Client: The target is a DUF4188 domain-containing protein: MTKIIEERMSAQIEGDFVVFLIGMRINVWWKVHKWLPVALAMMRMQKELRTLPIEQTGCLATRAGSPSVTIQYWRSFDHLEAYARDTAKQHMPAWKAFNKAAKSARKDVGIWHETFLVSDGQYDTLYSAMPLDGLGKASTTVPASGHMNTARGRVTGEDQ

The starting minibinder is: MRLSEEERREARFEAKKRKIERAARALLREEGLDDIDDEDLRELFRFIEQALREFVEENGPEGL

Predicted starting complex, target first:
């Protein structure tokens, strides 16, 4: 049963971090043999990142953005890049599996990603009656009170 | 009026979804991926259904 934190909470994460969005789009549905391997690779990557310890990967948390979009929070770009390139060992990274499958499936399946390098303090979060999720799962959370009661206060550190 | 337009659209969606799911299951068997546990299979097919609804919402069912 998912636990809900009834208070208004805000995430606090120290230092720089990276937000990585990755997704796919099935463009030709009847060509199942083209897109199913990509969908499976996406699922396996997400399961792997939920299972492996943060100390091993540097992936602080993941969440679903939509059916075909996953949002990942990384300690650094170097950690993300290292995970994406780890194909010579026991597991191919999901990004490499995406690229390999997309090359053979060209227009039948779309693959995309967006990477955001976030400087220390350059974010705002609020969670009200939510389970731990998103950046709040990647870090610690605190009550959104005082200067943290408004979005501007959370970003600036000043009362609003 | 035995079926509304919305009910007919949902029936067509379900029929297309079942065809896609059957094809996906057949492919998983052909590729020797029958060791995927039930939870992973449910997650995969949940993704398939949700992505299919997004596609139909964007393009209508005729694109399937």
């Amino acid at each position: 049963m998912t636990k809900i934190i009834e208070e208004r909470m805000s995430a606090q994460i120290e230092g720089d971090f990276v937000v990585f969005l990755i997704g796919m789009r099935i463009n030709v549905w009847w060509k199942v043999h083209k897109w199913l391997p990509v969908a499976l690779a996406m699922m396996r990557m997400q399961k792997e990142l939920r299972t492996l310890p943060i100390e091993q990967t540097g992936c602080l948390a993941t969440r679903a953005g939509s059916p075909s979009v996953t949002i990942q929070y990384w300690r650094s770009f170097d950690h993300l890049e290292a995970y994406a390139r780890d194909t010579a060992k026991q597991h191919m990274p999901a990004w490499k599996a995406f690229n390999k499958a997309a090359k053979s499936a060209r227009k039948d399946v779309g693959i995309w990603h967006e990477t955001f390098l976030v400087s220390d303090g350059q974010y705002d979060t609020l969670y009200s009656a939510m389970p731990l999720d998103g950046l709040g799962k990647a870090s610690t959370t605190v009550p959104a009170s005082g200067h943290m009661n408004t979005a501007r206060g959370r970003v600036t550190g000043e009362d609003q | 009026m035995r079926l509304s337009e919305e009910e007919r659209r949902e029936a067509r969606f379900e029929a297309k979804k079942r065809k896609i799911e059957r094809a996906a299951r057949a492919l998983l068997r052909e590729e020797g991926l029958d060791d995927i546990d039930d939870e992973d299979l449910r997650e995969l097919f949940r993704f398939i259904e949700q992505a299919l609804r997004e596609f139909v919402e964007e393009n209508g069912p005729e694109g399937l």

All structures and binding effects here are computational predictions, with no experimental measurements behind them.

The first round makes L52E and E54I in the binder. Leu52 rests on the target's Trp29, while Glu54 only grazes its Ser66, Pro67 and Ser68. Is the variant predicted to bind more strongly or more weakly?

Consultant: Much more weakly, so the start remains the parent sequence. No reliable bound arrangement emerges. Putting a charge against the tryptophan ring is a plausible cause, though Ile54 may contribute.

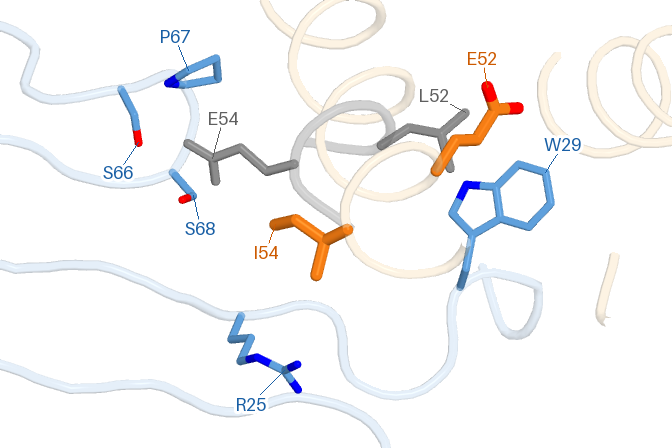
L52E and E54I near the target's Trp29 and Ser66 to Ser68, with old side chains gray, new ones orange and target residues blue. Only one of the repeated predictions is pictured each time, with dashes for its possible hydrogen bonds; some don't hold up in repeat predictions, and the text doesn't count them.

Client: Next come L27G, L52Y and L64I. Leu27 lies against the target's Val32, His33 and Leu36, and the other two leucines against its Trp29. Does predicted binding go up, go down or stay flat?

Consultant: Down, sharply. Tyr52 still meets Trp29, but Ile64 hardly does, and Gly27 only brushes Leu36. Glycine probably both uncovers that patch and loosens the binder's first helix.

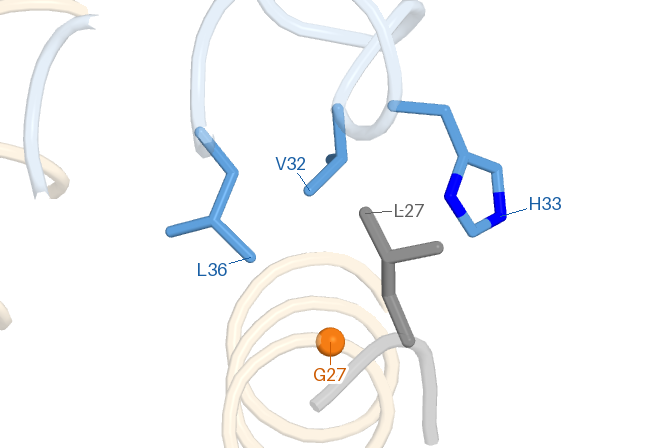
L27G beside the target's Val32, His33 and Leu36.

Client: Do L27K, F55Y and E58P improve predicted affinity? Leu27 covers that same patch, Phe55 touches the target's Trp29, and Glu58 forms a salt bridge with its Arg25.

Consultant: No, it is far poorer. Tyr55 adds the target's Asn27, but Lys27 keeps only Leu36, and Pro58 loses the salt bridge. Proline may also disrupt the second helix, so there are several suspects.

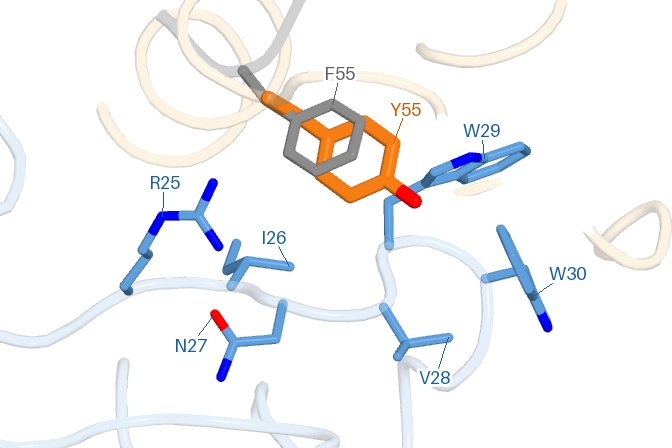
F55Y beside the target's Arg25, Asn27 and Trp29.

Client: How do the predictions rate A23Y with E54D: better, worse or equivalent? Ala23 touches the target's Val32, and Glu54 skims its Ser66 to Ser68 stretch.

Consultant: Worse. Tyr23 reaches nothing beyond Val32, and Asp54 has no lasting contact. The ring seems to add bulk without benefit, and aspartate generally suits helices less well than glutamate.

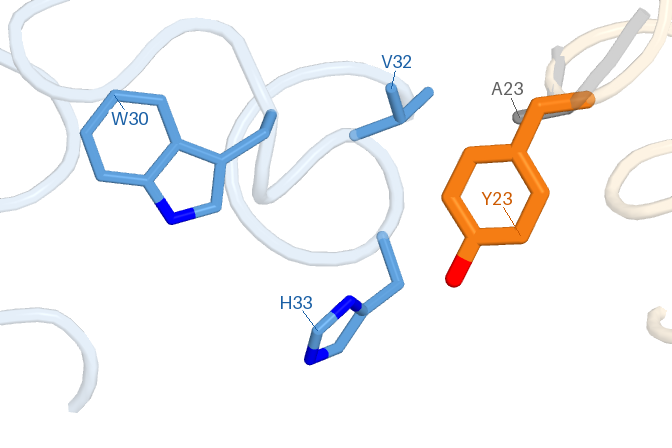
A23Y near the target's Trp30, Val32 and His33.

Client: Take I36V and L44Y. Ile36, in a binder loop, touches the target's Leu40, and Leu44 sits against its Leu36 and Ala39. Should we expect a stronger or weaker binder?

Consultant: A far weaker one, with no dependable model of the complex. Tyrosine may be too large and polar for this hydrophobic face of the target's helix, although its effect cannot be separated from the valine's.

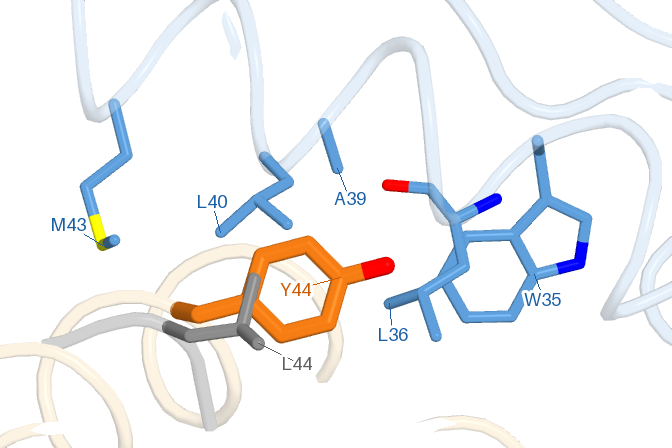
L44Y overlaid on the parent's pose, near the target's Leu36, Ala39, Leu40 and Met43.

Client: A23G and F55V shrink the side chains facing the target's Val32 and Trp29, respectively. Which way does modelled binding move?

Consultant: Down. Val55 still contacts Trp29, but Gly23 scarcely reaches Val32, and the binder's Leu27 loses that residue too. Even alanine's methyl group may be useful, for both contact and helix stability.

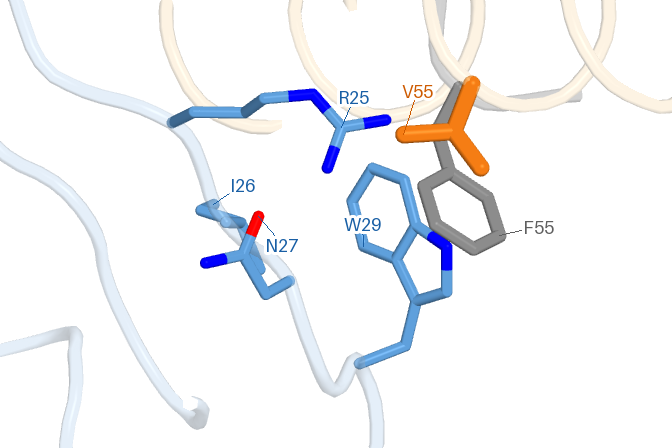
F55V near the target's Arg25, Ile26, Asn27 and Trp29.

Client: Do L28E and L52Q give better predicted affinity? The leucines touch the target's Leu36 and Trp29, respectively.

Consultant: No, much poorer, and the binder finds no convincing placement. Both replacements put polar groups against nonpolar surfaces, where shedding their water is probably costly.

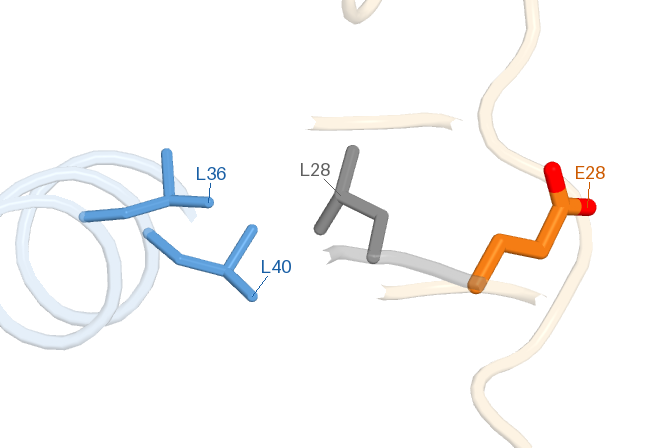
L28E overlaid on the parent's pose, near the target's Leu36 and Leu40.

Client: Evaluate D40E, F47A and A51T. Asp40 touches the target's Met43 and pairs with its Lys47. Phe47 nestles among the target's Met24, Ala39, Pro67 and Ser68, and Ala51 meets its Trp29.

Consultant: A worse binder, as modelled. Glu40 keeps the salt bridge but leaves Met43, Thr51 stays on Trp29, and Ala47 retains only Pro67. Losing the ring that spans several parts of the target is the likeliest cost.

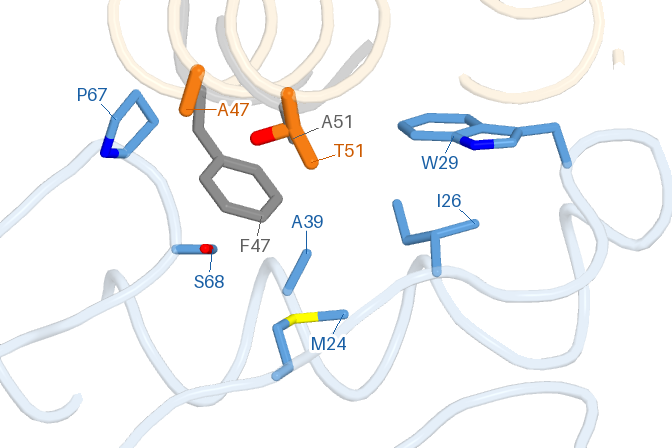
F47A and A51T among the target's Met24, Trp29, Ala39, Pro67 and Ser68.

Client: L44W, E54Y and F55W all bring in large rings. The old residues lie at the target's Leu36 and Ala39, loosely by its Pro67, and on its Trp29, respectively. Is the prediction stronger or weaker?

Consultant: Weaker. Trp44 adds Leu40 and Met43, Tyr54 settles on Pro67, and Trp55 keeps Trp29. However, the binder's Ala23 and Leu27 lose the target's Val32, and Leu27 also loses His33. The added bulk may shift the first helix.

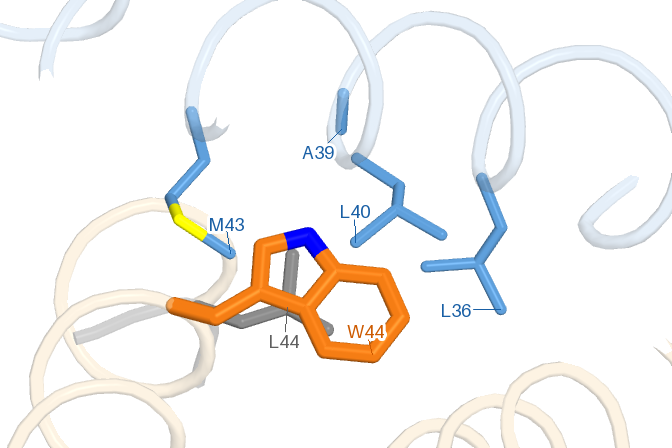
L44W beside the target's Leu36, Ala39, Leu40 and Met43.

Client: Now I48V and F55I, where Ile48 touches the target's Trp35 and Phe55 its Trp29. Is computed binding up, down or flat?

Consultant: Flat, so the parent sequence stays. Both smaller residues keep their tryptophan partners. The binder's Gly63 gains a backbone hydrogen bond to Trp29, while its Ala51 trades Trp29 for Ile26. Position 55 apparently can manage without a ring.

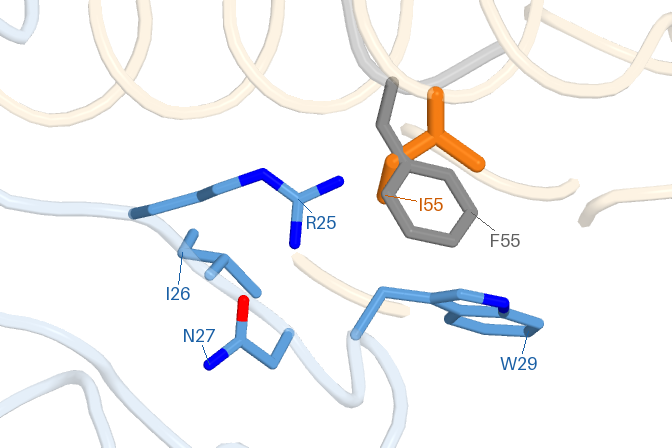
F55I near the target's Ile26, Asn27 and Trp29.

Client: Is better affinity expected from E43R, L44H and L52K? Glu43 touches the target's Met43 and pairs with its Arg50, Leu44 meets its Leu36 and Ala39, and Leu52 its Trp29.

Consultant: No, far poorer, without a credible bound structure. Arg43 would face another positive charge, and two hydrophobic contacts turn polar. Any of these could be responsible.

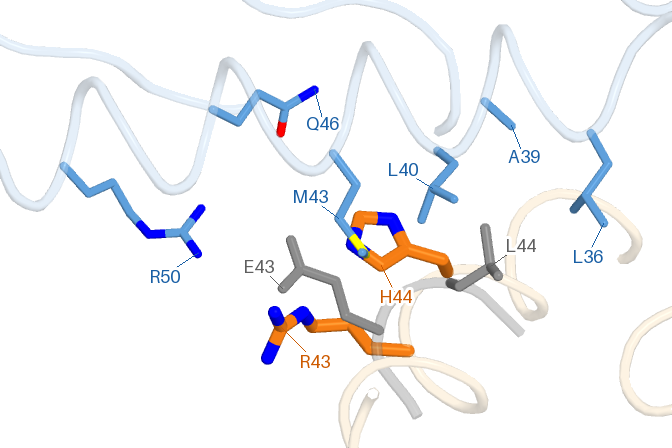
E43R and L44H overlaid on the parent's pose, near the target's Leu36, Ala39, Met43 and Arg50.

Client: How do I20F, L27I and F55V fare in the predictions? Ile20 touches the target's Trp29 and Trp35, Leu27 its Val32, His33 and Leu36, and Phe55 its Trp29.

Consultant: Worse. Ile27 and Val55 keep the same partners, while Phe20 gives up Trp35 for Trp30 and Val32. That shift may hurt, but F55V appears in an earlier losing round too, so the cause is unsettled.

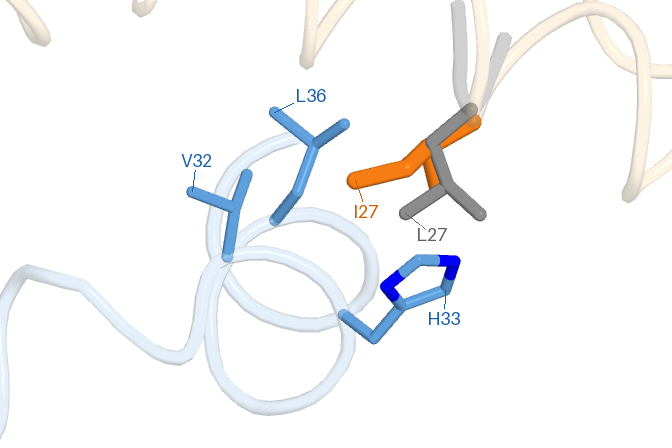
L27I beside the target's Val32, His33 and Leu36.

Client: The next round pairs L27Y with F55H. Again, Leu27 covers the target's Val32, His33 and Leu36, and Phe55 meets its Trp29. Is the variant modelled as stronger or weaker?

Consultant: Stronger, and it becomes the parent sequence. Tyr27 keeps His33 and Leu36 and exchanges Val32 for Pro37. His55 stays on Trp29, and the binder's Phe47 gains the target's Ile26. Aromatic rings often sit well against proline, which may help, but neither replacement is tested alone.

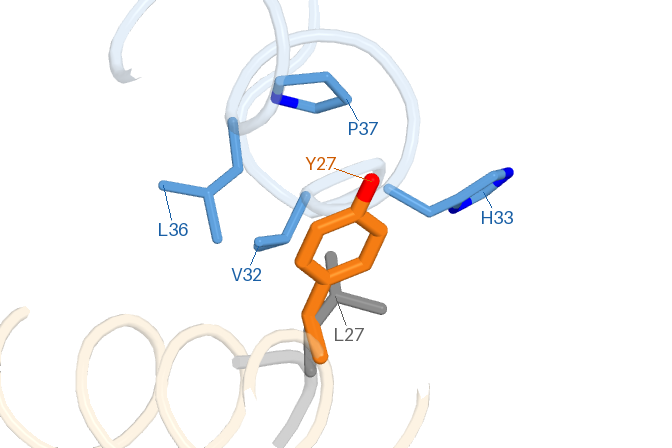
L27Y beside the target's Val32, His33, Leu36 and Pro37.

Client: On this parent, consider A23V and L44A. Ala23 touches the target's Val32, and Leu44 now meets its Leu36, Leu40 and Met43. Where does predicted binding go?

Consultant: Down. Val23 keeps Val32, but Ala44 reaches only Leu40. Alanine probably leaves a gap where leucine fits against the target's helix.

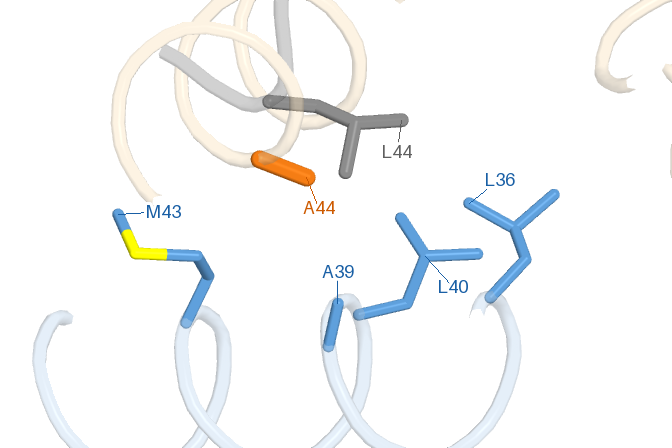
L44A near the target's Leu36, Ala39, Leu40 and Met43.

Client: Do D40M, Q50E and L52M raise computed affinity? Asp40 touches the target's Met43 and forms a salt bridge with its Lys47, Gln50 touches its Pro67, and Leu52 its Trp29.

Consultant: Yes, and all three enter the parent sequence. Met40 keeps Met43 but loses the salt bridge, while Glu50 and Met52 keep their predecessors' partners. Methionine may suit Met43 better than a charged group does, but the contacts do not clearly explain the gain.

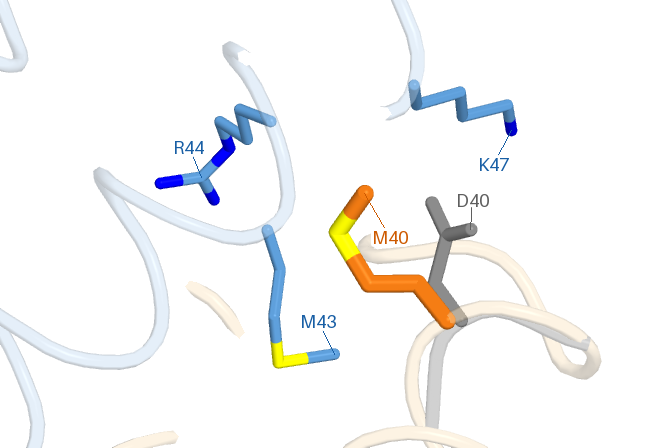
D40M beside the target's Met43, Arg44 and Lys47.

Client: Are L44F and L64V predicted to be better, worse or equivalent? Leu44 lies against the target's Leu36, Leu40 and Met43, and Leu64 against its Trp29.

Consultant: Far worse. Phe44 adds Ala39, while Val64 almost loses Trp29. Either crowding at position 44 or the shorter reach at 64 could be the cause. Touching more residues need not mean fitting better.

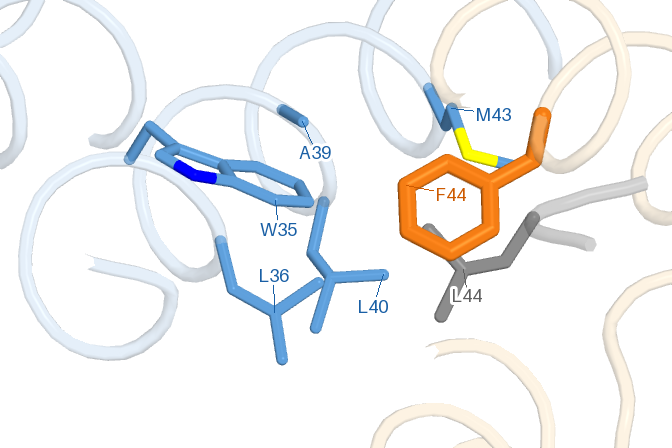
L44F among the target's Leu36, Ala39, Leu40 and Met43.

Client: Take K16Y and M52L. Lys16 has no persistent target contact, and Met52 touches the target's Trp29. Is the expected binding stronger or weaker?

Consultant: Neither; it is about equivalent, and the parent sequence stays. Tyr16 and Leu52 both meet Trp29, and the binder's Glu58 regains its salt bridge with the target's Arg25, but Leu64 leaves Trp29. These changes may offset each other, and leucine and methionine both seem acceptable at 52.

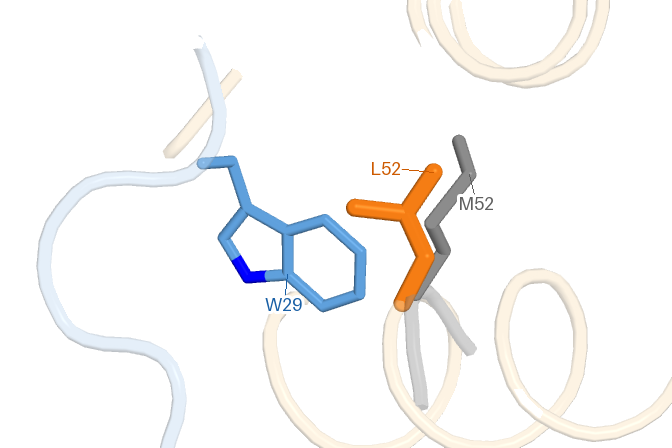
M52L beside the target's Trp29.

Client: Which design is best overall?

Consultant: The one carrying L27Y, D40M, Q50E, L52M and F55H. It has a confidently modelled interface and is predicted to bind better than the start: MRLSEEERREARFEAKKRKIERAARAYLREEGLDDIDDEMLRELFRFIEEAMREHVEENGPEGL

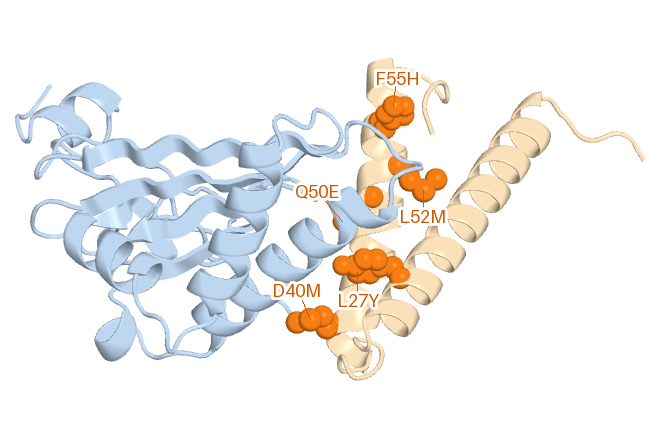
The final complex, with the target pale blue, the binder pale orange and side chains that differ from the start as orange spheres.

Client: What does this target want from a binder?

Consultant: The predictions favor a close, mostly hydrophobic fit, although the replacements come in groups, so individual preferences are inferences. The target's Trp29 is surrounded by the binder's Ile20, Ala51, Met52, His55 and Leu64. Leucine or methionine suits 52, histidine, phenylalanine or isoleucine works at 55, and leucine is the safest choice at 64.

Along the target's helix, they favor alanine at binder position 23 against Val32, tyrosine at 27 against His33, Leu36 and Pro37, and isoleucine or valine at 48 against Trp35. Position 44 appears to want leucine, since every variant with something else there fares worse. The binder's Phe47 links that helix to the target's Met24, Ile26 and Pro67 loop, so its ring is worth keeping. Nearby, the binder's Glu50 touches Pro67, its Met40 meets Met43, and its Asp37 supplies a salt bridge to Lys47.

The predictions argue against charged or amide side chains at binder positions 28 and 52, glycine or proline at helical contact positions, and bulk added merely to touch more of the target.